# Mutating a nanobody against a DUF2218 protein

The target was a DUF2218 domain-containing protein from Cyanophyceae.

Target sequence: MNHQPFSTQGSSAAFEKEALKRFRQLTALLPSRCQIYREVWGESTVLTLDFEACPTQLATVKDQAMMLLLVADHLGLAQSLLFRLGPKIEGWINFATTDS

Starting nanobody, numbered sequentially along the chain: QVQLVESGGALVQPGGSLRLSCAASGFTFETLAMRWYRQAPGKEREWVAGILVVLDEISYEDSVEGRFTISRDDARNTVYLQMNSLKPEDTAVYYCTKTVLDPSGTEAIRYWGQGTQVTVSS

The predicted pose of the binder on its target:
């Protein structure tokens, strides 16, 4: 039985799939069991890294949070990251800004 | 303090070319990334092209790949966007950004330029 209630199969969806694949390639230390996807939070879209399936890897990957953010931004995926253990939020990172 | 100034925006015919420049001054911190964004009237700002310096990677948004080229001149502290085969849907204000490592080495700081208008119209 086909359960696809949303039609997201456009070129935009294909671009996101390739960008997430590229994200994993450029961030080779990210565990394969870490689920990655984009979420909408208010007016922002974040890239979520969910370690529910690999919780012991969270701390090590969070130590590289700046590099992960730079890659996500580079690929047009998001300008902030959200670290999760399933429903539990374990961290947020975004770019600092200054008013100069 | 970093200041970014874009230039080169103009009115051009479809199929034409433009070269945008983004000159930076006051850079005393390590550059991590450089990017171009654009925003058309009534739309959200969208990513266009970027250089990730730390990994020596260049990426483009799908609709501009093959038509736009991002490059840099480190001696002039300038990033460029060469835009060829311009289409009406490329009409937007184009912004450049630089992301730098803060002096403590713990934060990535992003600076934005003021933008330059590109209009593609017959």

All structures and binding outcomes here were computed, and none was checked by experiment.

## CDR3 and CDR2 at the hydrophobic surface

The first variant was G105F/A108V. In the nanobody's CDR3, G105 only grazed target M66, while A108 rested against target M66 and F95 and shared a backbone hydrogen bond with A96. The predicted effect was negative. V108 kept those contacts and F105 found no lasting partner, so the added bulk apparently bought nothing. The starting design remained the parent, a role that passed only to variants predicted to improve on it.

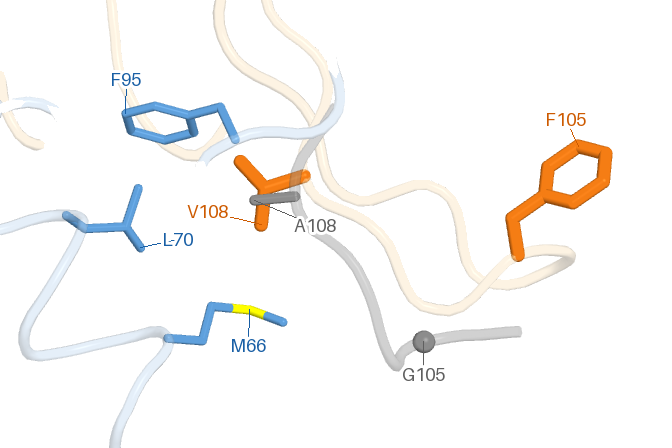
A108V and G105F, with old side chains in gray, new ones in orange, and target M66, L70 and F95 in blue. Only one of the repeated predictions is pictured each time, with dashes for its possible hydrogen bonds; the description keeps to bonds found in a majority of the models.

T99V/G105R changed the same glycine along with T99, which lay against target F95. The pair was expected to help and was carried forward. V99 still met F95, while R105 made no stable contact. Swapping a hydroxyl for a methyl probably suited the aromatic neighbor, though neither mutation was tested alone.

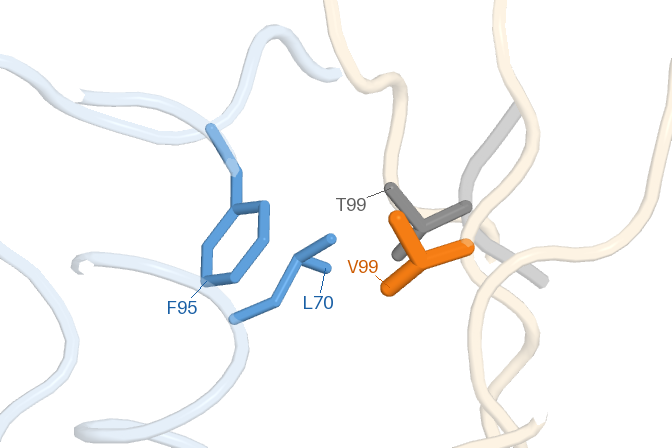
T99V beside target L70 and F95.

L52T/T106V altered a CDR2 leucine nestled against target L70, V71 and H74, and a CDR3 threonine that brushed target M66. By the model, this variant was far less likely to bind. It could not be placed reliably on the target, perhaps because threonine was too short and polar to cover the leucine's patch.

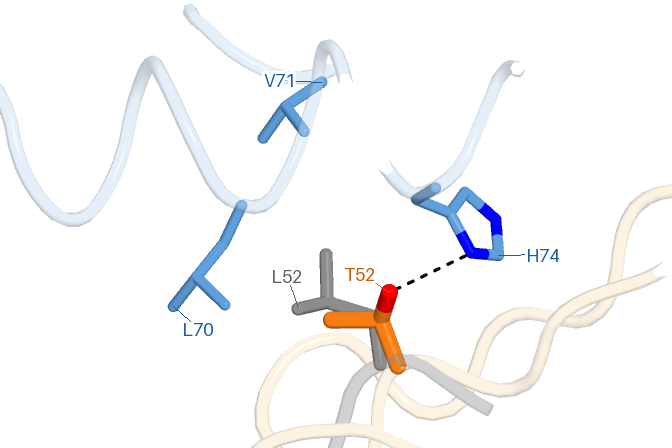
L52T with target L70, V71 and H74.

In V54I/A108K, the original valine touched target M67, and the alanine sat against target M66 and F95. The predicted effect was strongly negative, and no convincing complex emerged. Putting a charged lysine among hydrophobic side chains was a plausible cause, although V54I may have contributed.

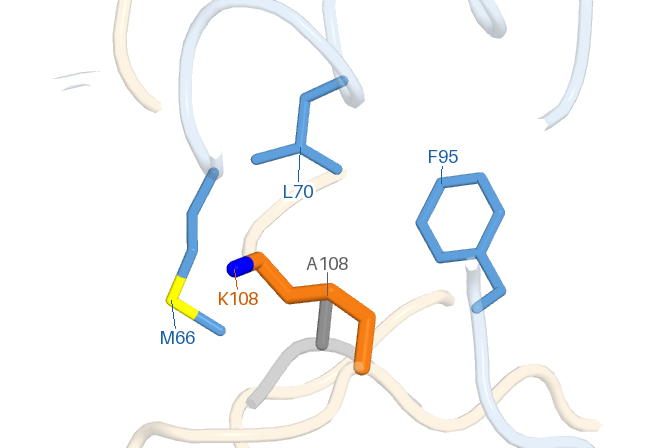
A108K near target M66, L70 and F95.

## CDR2 around target H74

E57G/I58S/S59Q rewrote three consecutive residues. E57 had formed a salt bridge with target R22 and leaned on L26 and H74. I58 had skimmed that histidine, and S59 had hydrogen-bonded to it. The mutations were predicted to diminish binding sharply. The model gave no dependable arrangement to inspect, but glycine could not have kept the salt bridge and may also have loosened the backbone.

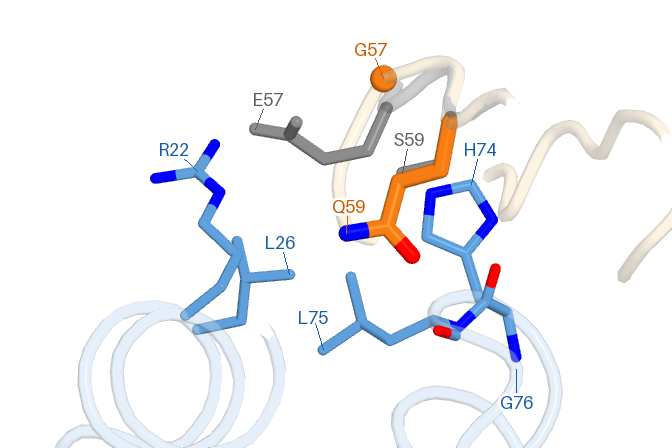
S59Q and E57G overlaid on the parent's pose, with target R22, L26, H74, L75 and G76.

L52Y/L55Q replaced two leucines, the first against target L70, V71 and H74, the second against target L26 and M67. This was expected to hurt. Y52 kept its neighbors and added a hydrogen bond from its backbone to H74, while Q55 traded its packing for a hydrogen bond to the backbone of L26. The new bonds may not have repaid the lost hydrophobic contact.

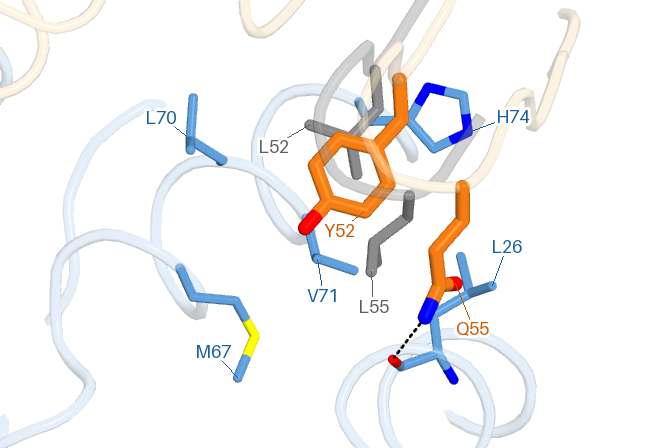
L52Y and L55Q among target L26, M67, L70, V71 and H74.

## CDR3 along target F95 and A96

V99T/V100S restored the threonine beside target F95 and changed V100, which had no persistent contact. The model made this variant less likely to bind. T99 still touched F95, and S100 remained unengaged. Together with the earlier T99V variant, this suggested a preference for valine at 99, though both comparisons included a second mutation.

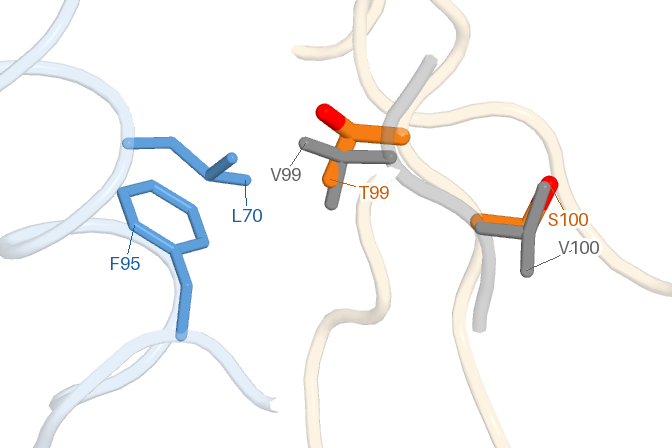
V99T and V100S with target L70 and F95.

S59T/R110N changed the serine bonded to target H74 and an arginine with several jobs: a salt bridge to target D73, contact with F95 and a backbone hydrogen bond with A96. Predicted binding diminished. T59 preserved the serine's contacts, but N110 retained only F95, and nanobody R35 lost its hydrogen bonds to the target backbone. That made R110N the likelier cause.

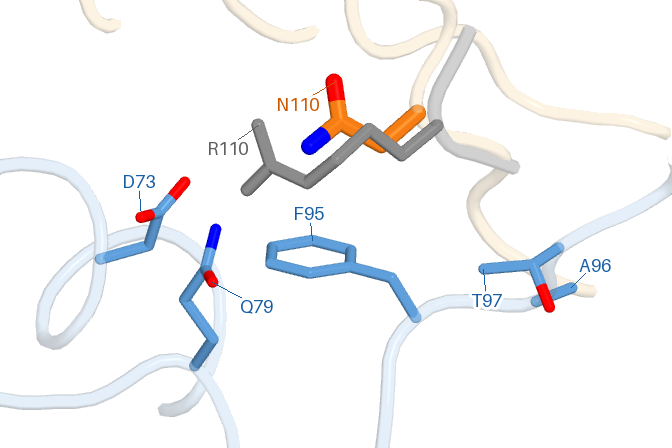
R110N with target D73, Q79, F95, A96 and T97.

I109M/R110Q revisited that arginine together with I109, which rested on target A96. The predicted effect was negative. M109 shifted to target T98, while Q110 kept the F95 and A96 contacts and hydrogen-bonded to target Q79. Both neutral replacements for R110 had given up the D73 salt bridge, suggesting that the charge mattered.

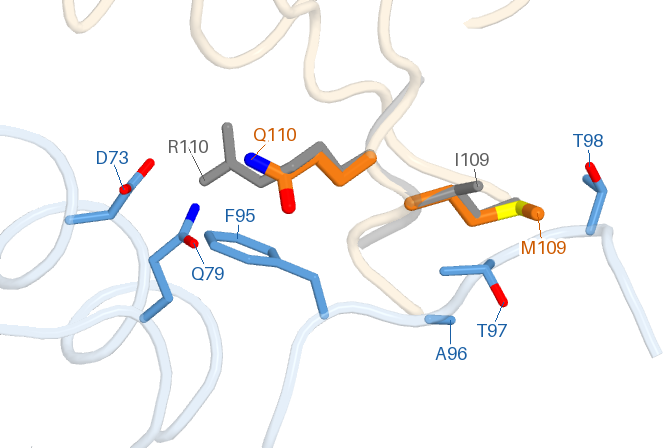
R110Q and I109M alongside target D73, Q79, F95, A96, T97 and T98.

In I58T/E107D/I109L, the old I58 had only slight contact with target H74, whereas E107 and I109 both lay against target A96. The combination was expected to hurt badly. T58 and L109 behaved much like their predecessors, but D107 hardly reached the target. Nanobody A108 also lost target M66, and R110 lost its backbone bond to A96. CDR3 may have slipped, though these changes did not fully explain so large a drop.

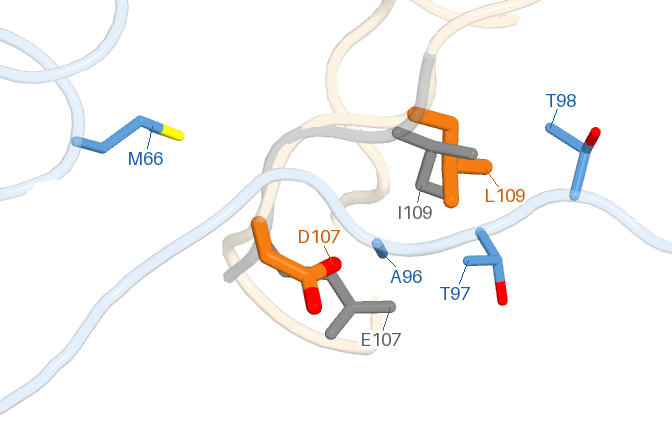
I109L and E107D near target M66, A96, T97 and T98.

## The loops facing the target's helices

E57D/D102N shortened the acid paired with target R22 and neutralized D102, which had no regular partner on the target. Predicted binding was essentially unchanged, and the parent stayed. D57 kept the salt bridge and gained hydrogen bonds to target H74, while nanobody S59 lost its own, possibly an even trade.

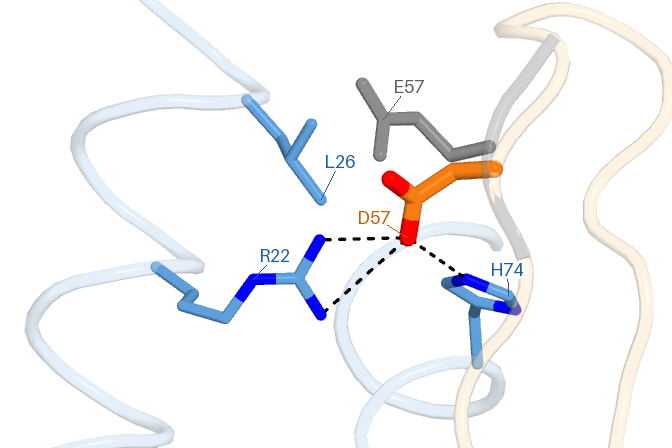
E57D with target R22, L26 and H74.

L101P/I109T replaced the leucine on target M66 and the isoleucine on target A96. By the model, binding became less likely. T109 touched target A96, T97 and T98, but P101 lost hold of M66. Nanobody W47 also came away from target F15 and G76, and R110 from F95. Proline's constrained backbone may have reshaped the loop and tilted the interface.

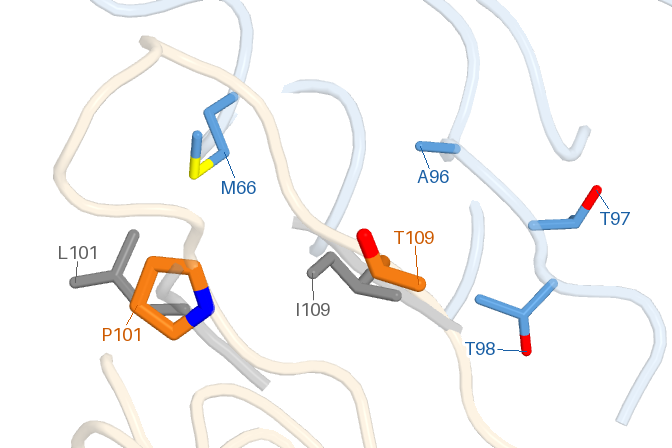
I109T and L101P beside target M66, A96, T97 and T98.

L32R/I51L involved CDR1, where L32 sat against target L70, and CDR2, where I51 grazed target H74. The predicted effect was severely negative, leaving no trustworthy binding geometry. Arginine's charge was probably a poor match for the hydrophobic surface at L70, although I51L could not be cleared.

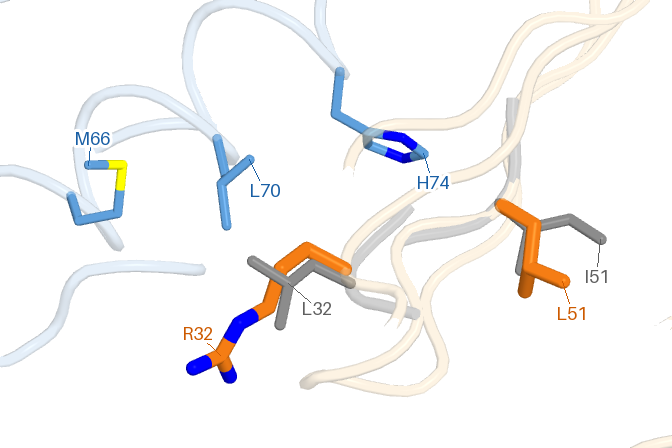
L32R and I51L with target M66, L70 and H74.

L52Y/E107M again changed the leucine on target L70, V71 and H74, now with the glutamate on target A96. It was predicted to diminish binding greatly, and the model could not settle on a complex. Y52 had been accommodated earlier, so E107M or the pairing may have deepened the damage. Still, every variant that replaced L52 had fared worse.

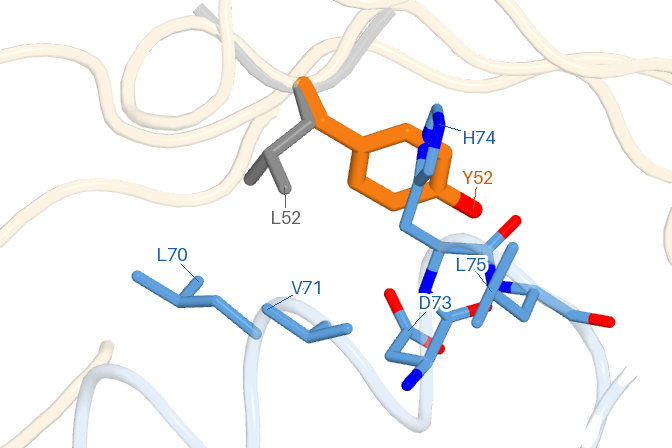
L52Y superimposed on the parent's pose, with target L70, V71, D73, H74 and L75.

## Around target D73, H74 and F95

E57D/A108L/I109V combined the shorter acid opposite target R22 with mutations of A108, on target M66 and F95, and I109, on target A96. The trio was predicted to boost binding and became the parent. L108 kept alanine's contacts and also reached target L69 and L70, although nanobody L52 let go of L70. D57 again bonded to R22 and H74, while V109 made only glancing contact.

Since E57D had appeared in a neutral variant, fuller packing by L108 was the most plausible explanation, though it was not isolated. Leucine reaches farther than valine and lacks lysine's charge, which fit the earlier results at 108.

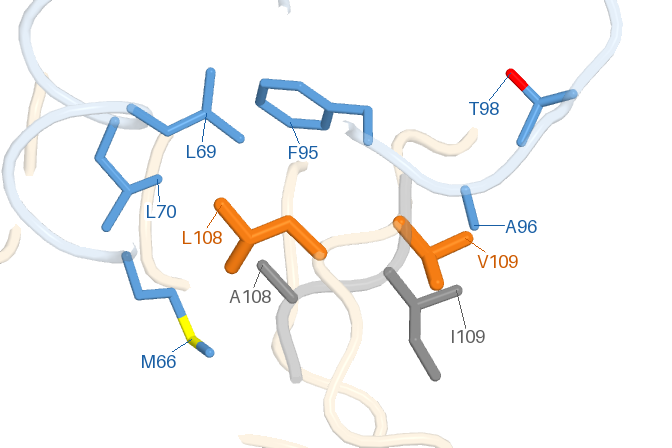
A108L and I109V among target M66, L69, L70, F95, A96 and T98.

R35K/S59T changed two residues that touched target H74 and hydrogen-bonded to its backbone. R35 also held target D73 through a salt bridge and a bond to its backbone. The predicted effect was positive, and both mutations were kept. K35 maintained the D73 interactions, both new residues touched H74 without bonding to it, and nanobody W47 regained target G76. The contacts did not clearly explain the gain, though the smaller lysine may have allowed a closer fit.

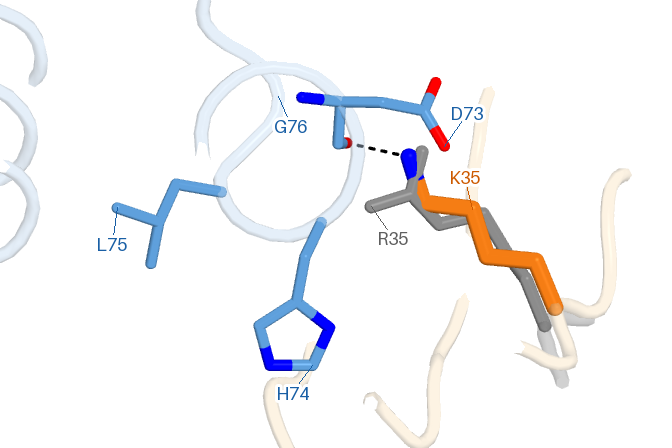
R35K with target D73, H74, L75 and G76.

D102N/E107R removed two acids, the unengaged D102 and E107 beside target A96. This was expected to help, and the pair was retained. N102 still had no partner, but R107 kept A96 while hydrogen-bonding to the side chain of target N94 and the backbone of N94 and F95. Elsewhere, nanobody Y37 gained a bond to target Q79, and L55 lost target M67. Arginine probably contributed by donating hydrogen bonds, which the glutamate, aspartate and methionine side chains could not do.

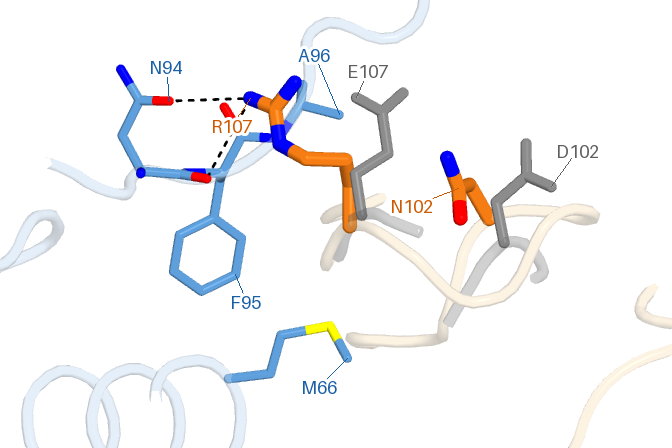
E107R and D102N near target M66, N94, F95 and A96.

## The whole interface

That variant was the best overall and, by the model, far more likely to bind than the starting nanobody. It carried R35K/E57D/S59T/T99V/D102N/G105R/E107R/A108L/I109V, and its interface was predicted with confidence.

Final sequence: QVQLVESGGALVQPGGSLRLSCAASGFTFETLAMKWYRQAPGKEREWVAGILVVLDDITYEDSVEGRFTISRDDARNTVYLQMNSLKPEDTAVYYCTKVVLNPSRTRLVRYWGQGTQVTVSS

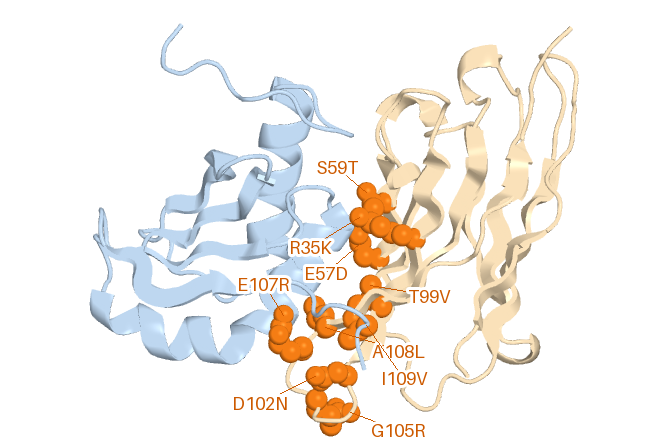
The final complex, with the target in pale blue, the nanobody in pale orange and mutated side chains as orange spheres.

The predictions favored hydrophobic cover for the target's M66 to V71 stretch and nearby L26 and F95. Nanobody L32, L52, V54, L55, V99, L101 and L108 supplied it, with L108 also pairing its backbone with target A96. Framework W47 covered target F15 and G76.

Around that core, the model preferred matched polar partners: lysine at nanobody position 35 and arginine at 110 for target D73, an acid at 57 for target R22 and H74, and a long hydrogen-bond donor at 107 for target N94 and F95.

Because mutations always came in groups, each preference remained an inference. The changes to avoid appeared to be positive charges at 32 or 108, replacement of L52, a polar residue at 55, proline at 101, and loss of the charge at 57 or 110.